Nanobody swaps at a helical face of a bacterial enamine/imine deaminase

The chemical problem at this site is that charged and greasy side chains sit close together. The target, a bacterial enamine/imine deaminase, presents helices and adjoining loops with many acidic groups, a couple of arginines and some nonpolar patches. A binder has to cover that surface while compensating any polar group it takes away from water. Here the binder is a 113-residue nanobody (VHH). All structures and binding outcomes are computational estimates, and none has been measured.

Target: MSRRTVNASNAAAVGPYSHATWAGDLLFCSGQTPLDPSNGKLVDGNVADQTRQCFDNLFQVLEAAGLEPDDVVSVNVYLTDMDDFAQMNEIYATRFSSPYPARTTIGCASLPLGARIEIGLTAKRHS

Starting nanobody: DVQLVESGGGLVQPGGSLRLSCAASESIFSGNNMAWYRQGPGEQRELVAVITHSGNTDYADSVKGRFTISRDNAKNMVYLLMSNLRPEDTAVYYCNRLYGRPWGQGTQVTVSS

Numbering runs sequentially along each chain, with no antibody scheme. In the starting model, the nanobody's CDR1 meets the target backbone at A93 and F96, CDR2 lies over target R52, A93, T94 and R95, and CDR3 reaches from target E68–D70 across to R95–S97. Each variant is compared with the parent sequence, meaning the best design up to that point. All swaps are in the nanobody.

1. N33V is flagged for a large predicted loss of affinity. In CDR1, N33 hydrogen-bonds to the backbone of target A93 and F96. Valine's side chain cannot do that, and the variant has no reliable placement on the target. The inference is that this particular arrangement of the loop depends on the amide, so the starting sequence stays.

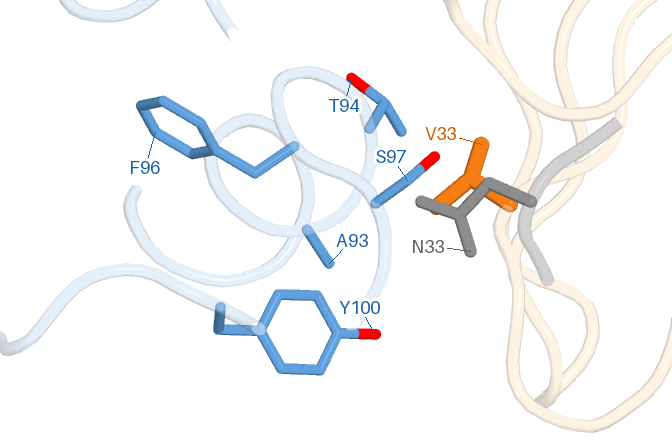
N33V near target A93, F96 and S97, with the old side chain gray, the new one orange and target residues blue. Throughout, dashed lines are the polar contacts of just the one model drawn; the text follows the consensus of the predictions, so the two can differ.

2. After L98S, the binder is expected to bind far more weakly than the parent sequence. L98, in CDR3, rests against target F96 while its backbone hydrogen-bonds to S97. With serine, the model finds no convincing complex. Serine has the same backbone groups, so the missing hydrophobic bulk is the likelier cause.

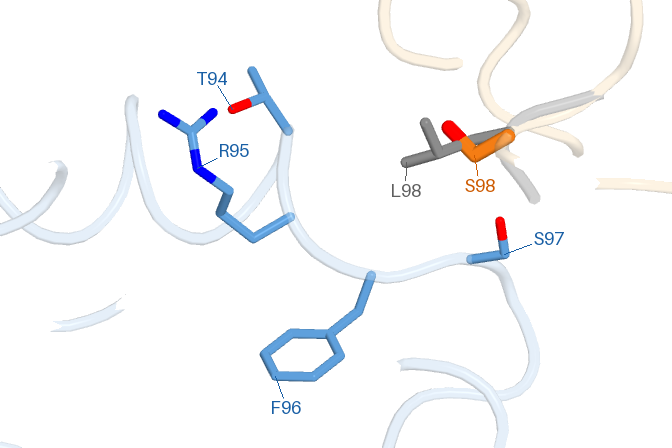
L98S laid onto the earlier pose, near target R95, F96 and S97.

3. The D58T variant is judged a far worse binder in the prediction. D58, in CDR2, lies against target R52 and T94 and forms salt bridges with both R52 and R95. Threonine is neutral, and the binding mode becomes uncertain. Two neighboring arginines probably need the counter-charge that a hydroxyl cannot supply.

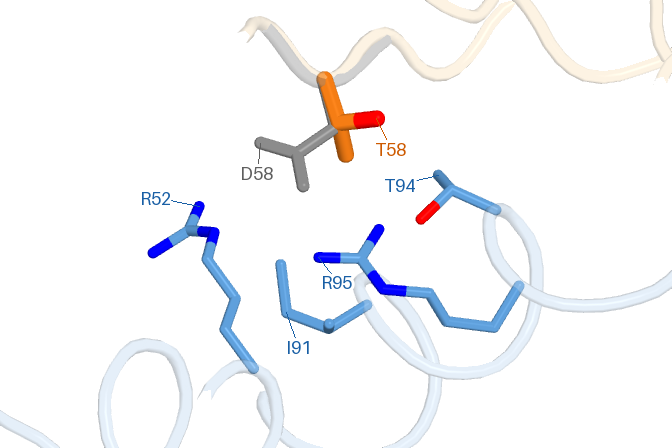
D58T laid onto the earlier pose, near target R52, T94 and R95.

4. Introducing N32I sharply lowers the predicted affinity. N32, in CDR1, only grazes target S98, yet the isoleucine variant has no dependable pose. So light a contact does not explain the result. A branched, nonpolar side chain may be poorly suited to this spot, or may alter the loop.

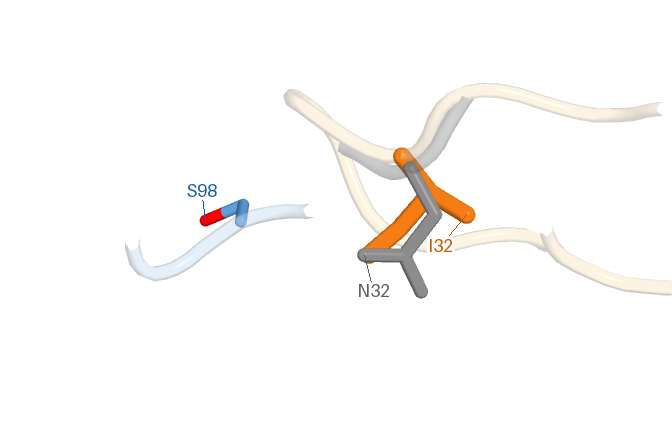
N32I laid onto the earlier pose, beside target S98.

5. The binder carrying N32K outperforms the parent sequence in predicted binding. Where asparagine brushed target S98, lysine forms a salt bridge with target D70, and the whole pose shifts. Nanobody N33 trades its hydrogen bond to the A93 backbone for one to T94, and its own backbone now bonds to S97, which L98 lets go. Nanobody T52 loses contact with A93, and framework D61 comes near the like-charged target D49. The new ion pair plausibly drives the gain, though the repositioning may contribute. N32K is carried forward.

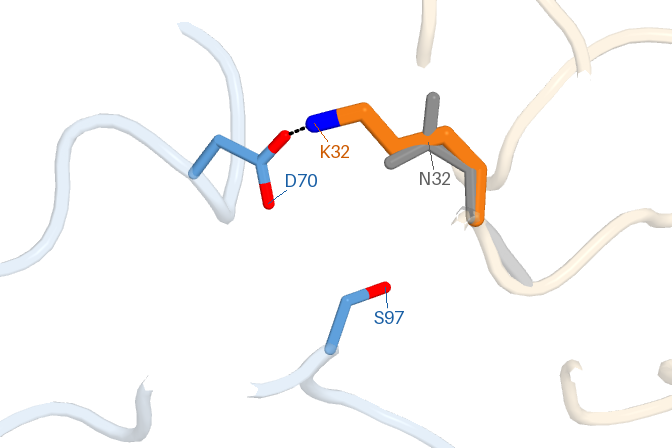
N32K near target D70 and S97, with the old binder laid onto the new pose.

6. R101E draws a flag for a large computed drop in affinity. In the shifted pose, R101 of CDR3 lies against target G66 and hydrogen-bonds to its backbone, while its own backbone bonds to E68. The glutamate variant cannot be placed with confidence. Besides removing arginine's hydrogen-bond donors, the swap brings negative charge toward an acidic stretch, which probably repels it.

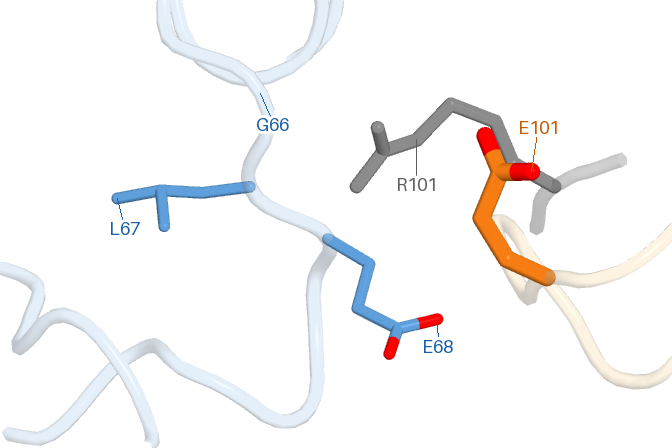
R101E beside target G66, L67 and E68.

7. After Y99K, modelled affinity falls far below that of the parent sequence. Y99, in CDR3, now sits against target F59 and P69, a surface well suited to a flat ring. With lysine, no trustworthy pose emerges. A flexible, charged chain is presumably a poor substitute on that nonpolar patch.

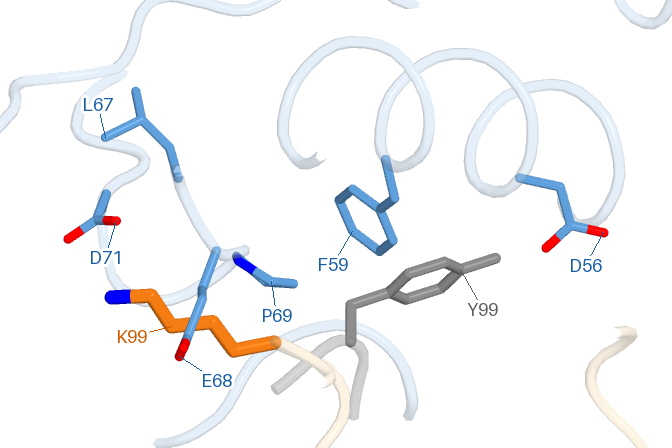
Y99K laid onto the earlier pose, near target D56, F59 and P69.

8. The N33D variant is predicted to bind far worse than the parent sequence. N33 hydrogen-bonds to the backbone of target T94 and F96, and through its own backbone to S97. Aspartate has nearly the same shape, but leaves the complex poorly defined. The likely cost is a negative charge tucked against backbone carbonyls, with no side-chain donor to offer them.

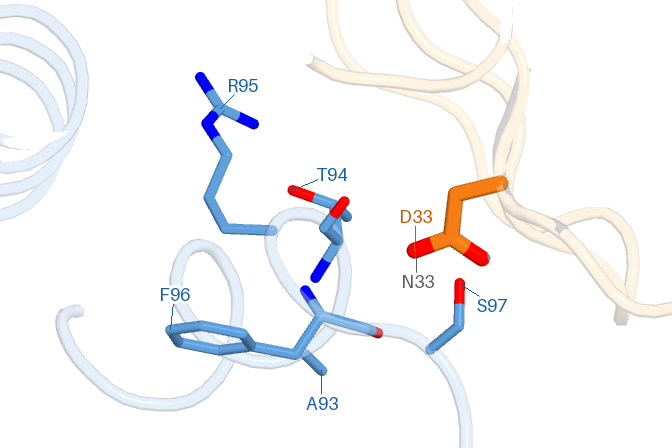
N33D laid onto the earlier pose, near target T94, F96 and S97.

9. Introducing R97Y greatly reduces the computed affinity. R97, at the base of CDR3, forms a salt bridge with target E68. Tyrosine still reaches E68, but with a neutral hydrogen bond, which suggests that the charge itself matters. Nanobody R101 picks up a salt bridge to target E63 without making up the difference.

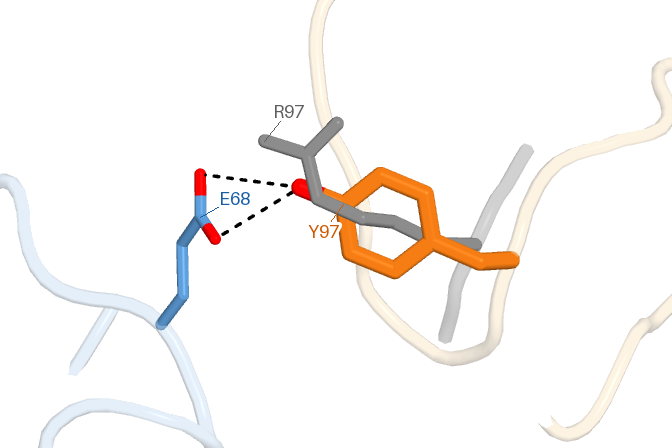
R97Y beside target E68.

10. With T52S, the binder underperforms the parent sequence in predicted binding. T52, in CDR2, fits against target T94, whereas serine makes only a glancing contact with A93. The side chains differ by one methyl group, so that small piece of packing seems to count. The bridge from nanobody R101 to target E63 appears here too.

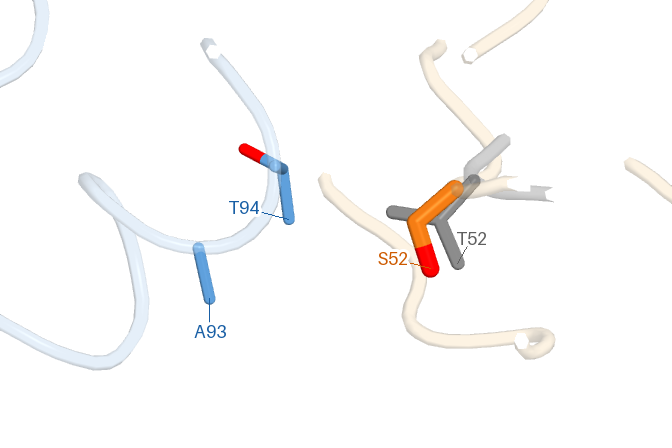
T52S near target A93 and T94.

11. R101P is flagged for a large predicted affinity loss. Arginine's contacts with target G66 and E68 disappear, and proline makes no lasting contact in their place. Proline lacks both the long donor side chain and a backbone NH, and it may also bend CDR3. These effects cannot be separated here.

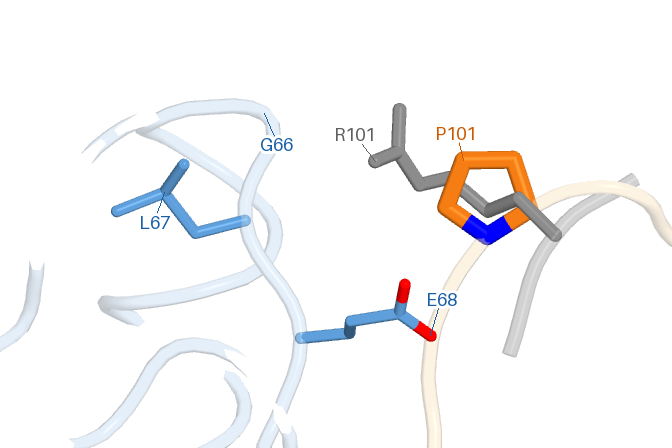
R101P beside target G66, L67 and E68.

12. After N33V, now made alongside K32, the binder is expected to gain affinity over the parent sequence. The side-chain hydrogen bonds to target T94 and F96 go, but valine nestles against F96 and keeps the backbone bond to S97. This same swap was very costly in variant 1, and the only sequence difference is N32K. Plausibly the lysine holds CDR1 in a position where nonpolar contact is worth more than the amide's bonds. The parent sequence becomes N32K/N33V.

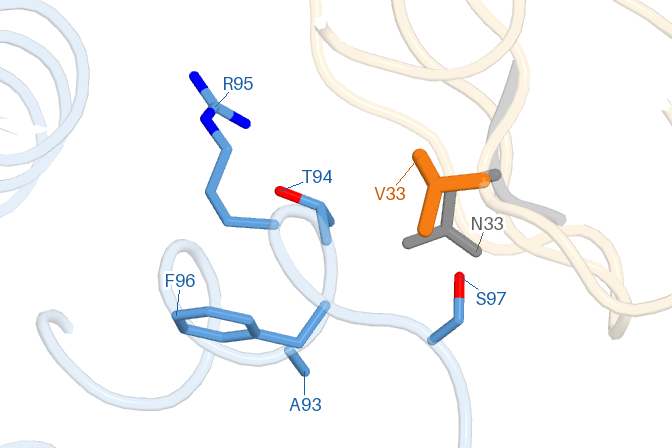
N33V near target T94, F96 and S97.

13. The Y99H variant is judged about equivalent to the parent sequence in predicted binding. Histidine covers target F59 and P69 just as tyrosine does. A smaller aromatic ring appears sufficient, and the tyrosine hydroxyl seems dispensable. With no clear gain, Y99 stays.

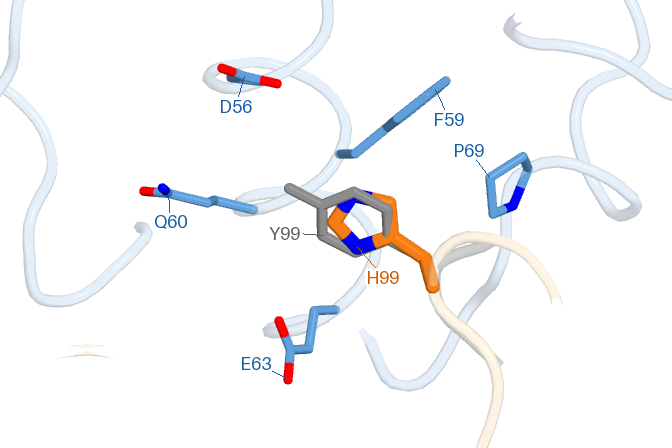
Y99H near target F59, E63 and P69.

14. Introducing L98A lowers the modelled affinity by a wide margin. In the current pose, L98 leans on target R95, whose side chain offers a hydrocarbon stem as well as a charge. Alanine loses that contact and only skims target P69. Together with L98S, this suggests that the position needs bulk, and that being nonpolar is not enough.

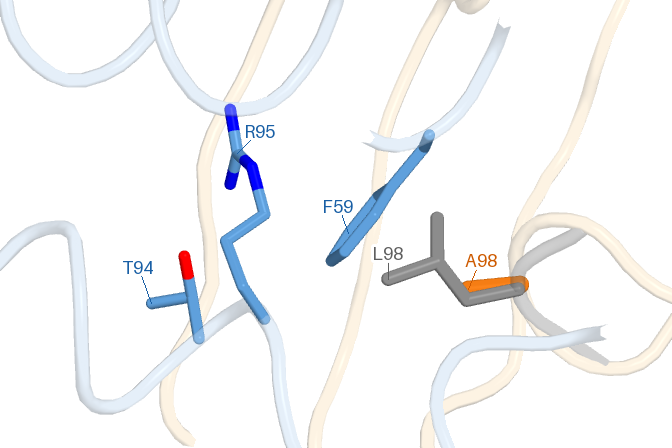
L98A near target F59, T94 and R95.

15. The binder carrying Y59T roughly matches the parent sequence in predicted binding. This CDR2 position has only marginal contact with target R52, before and after the swap, which probably explains the tolerance. Nanobody R101 again pairs with target E63, to no evident benefit. The swap is not kept.

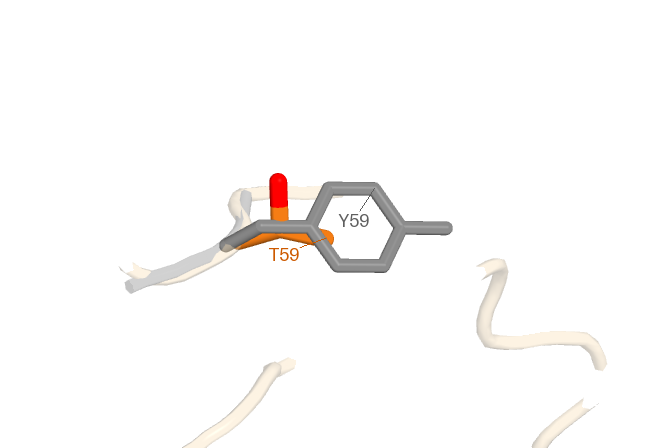
Y59T, with no target residue close enough to be drawn.

16. Y99K, this time in the N32K/N33V background, is flagged for a large predicted loss of affinity. Lysine retains contact with target F59 and P69 and adds a salt bridge to E63, as does nanobody R101. The contacts alone therefore do not explain the loss. Since histidine is tolerated and lysine is costly in both backgrounds, a ring's flat, rigid face may matter more here than an extra ion pair.

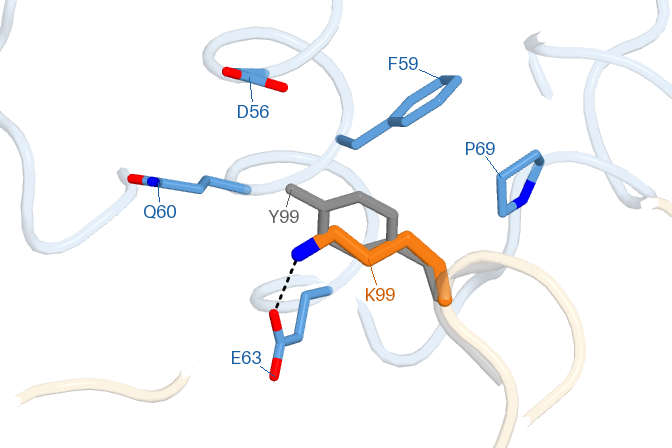
Y99K near target F59, E63 and P69.

17. After V33S, the binder is expected to be far weaker than the parent sequence. Serine preserves the backbone hydrogen bond to target S97 but gives up valine's contact with F96. Nor does it recover the side-chain bonds that asparagine made. The backbone bond alone appears insufficient.

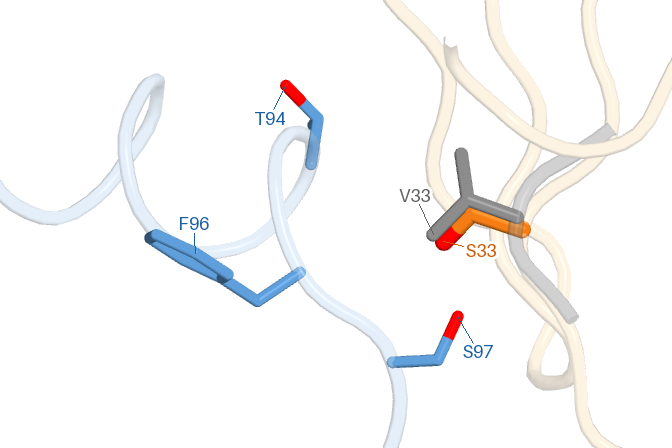
V33S near target T94, F96 and S97.

18. The V33P variant is judged far worse in computed binding. Proline touches target S97, but both the hydrogen bond to that residue and the contact with F96 are gone. Its ring removes the backbone NH and restricts the loop, so nonpolar character probably helps only with the right geometry. The bridge from nanobody R101 to target E63 recurs.

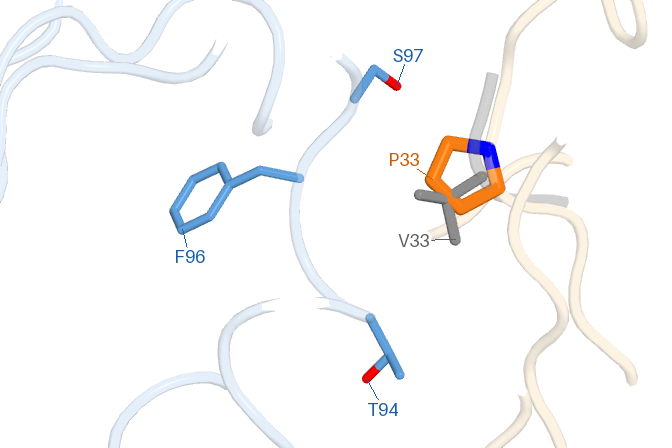
V33P near target T94, F96 and S97.

19. Introducing R97T cuts the predicted affinity heavily. Short, neutral threonine hardly reaches target E68, so the salt bridge is lost, and nanobody Y99 also comes off target P69. R101 again pairs with target E63. As with R97Y, the lost ion pair is the likely cause, and it may also help seat the rest of CDR3.

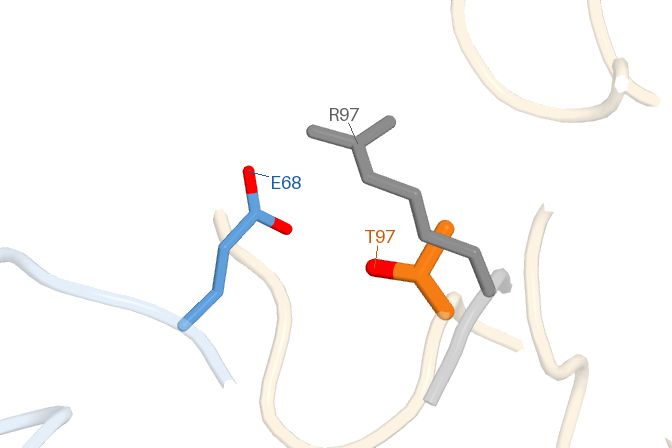
R97T beside target E68.

The best design overall is N32K/N33V. It is predicted to bind far better than the starting nanobody, although confidence in its modelled interface is only moderate.

Final nanobody: DVQLVESGGGLVQPGGSLRLSCAASESIFSGKVMAWYRQGPGEQRELVAVITHSGNTDYADSVKGRFTISRDNAKNMVYLLMSNLRPEDTAVYYCNRLYGRPWGQGTQVTVSS

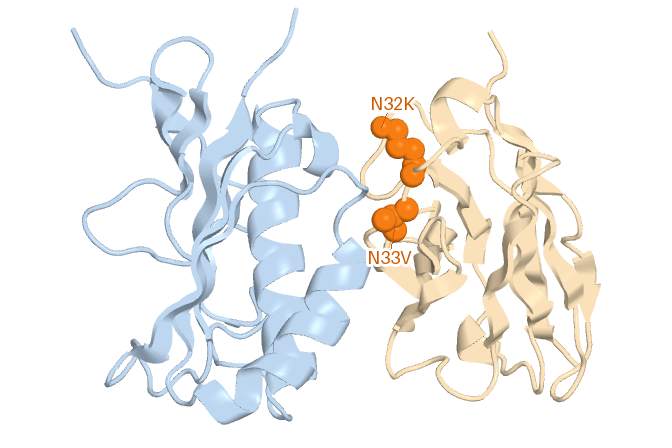
The whole final complex, with the target pale blue, the binder pale orange and the N32K/N33V side chains as orange spheres.

For this target, the predictions favor matched charges around a well-filled nonpolar contact surface. On the nanobody, that means K32 facing target D70, R97 facing E68, and D58 between R52 and R95. The packing calls for leucine-sized bulk at binder position 98 against target R95, an aromatic ring at 99 (tyrosine or histidine) over F59 and P69, and threonine at 52 against T94. Binder position 33 is best as valine, touching target F96 with its backbone free to bond to S97, but only once K32 is in place. Binder position 59 tolerates a much smaller side chain.

The predictions argue against neutralizing binder D58 or R97, shrinking T52 or L98, and placing isoleucine at 32, lysine at 99, or aspartate, serine or proline at 33. They also favor keeping R101 over glutamate or proline, even though it is not among the final model's main contacts. Salt bridges to target E63 appear repeatedly and never accompany a predicted gain. Framework D61 and K64 remain near like charges, target D49 and R52 respectively, and whether relieving those would help is untested.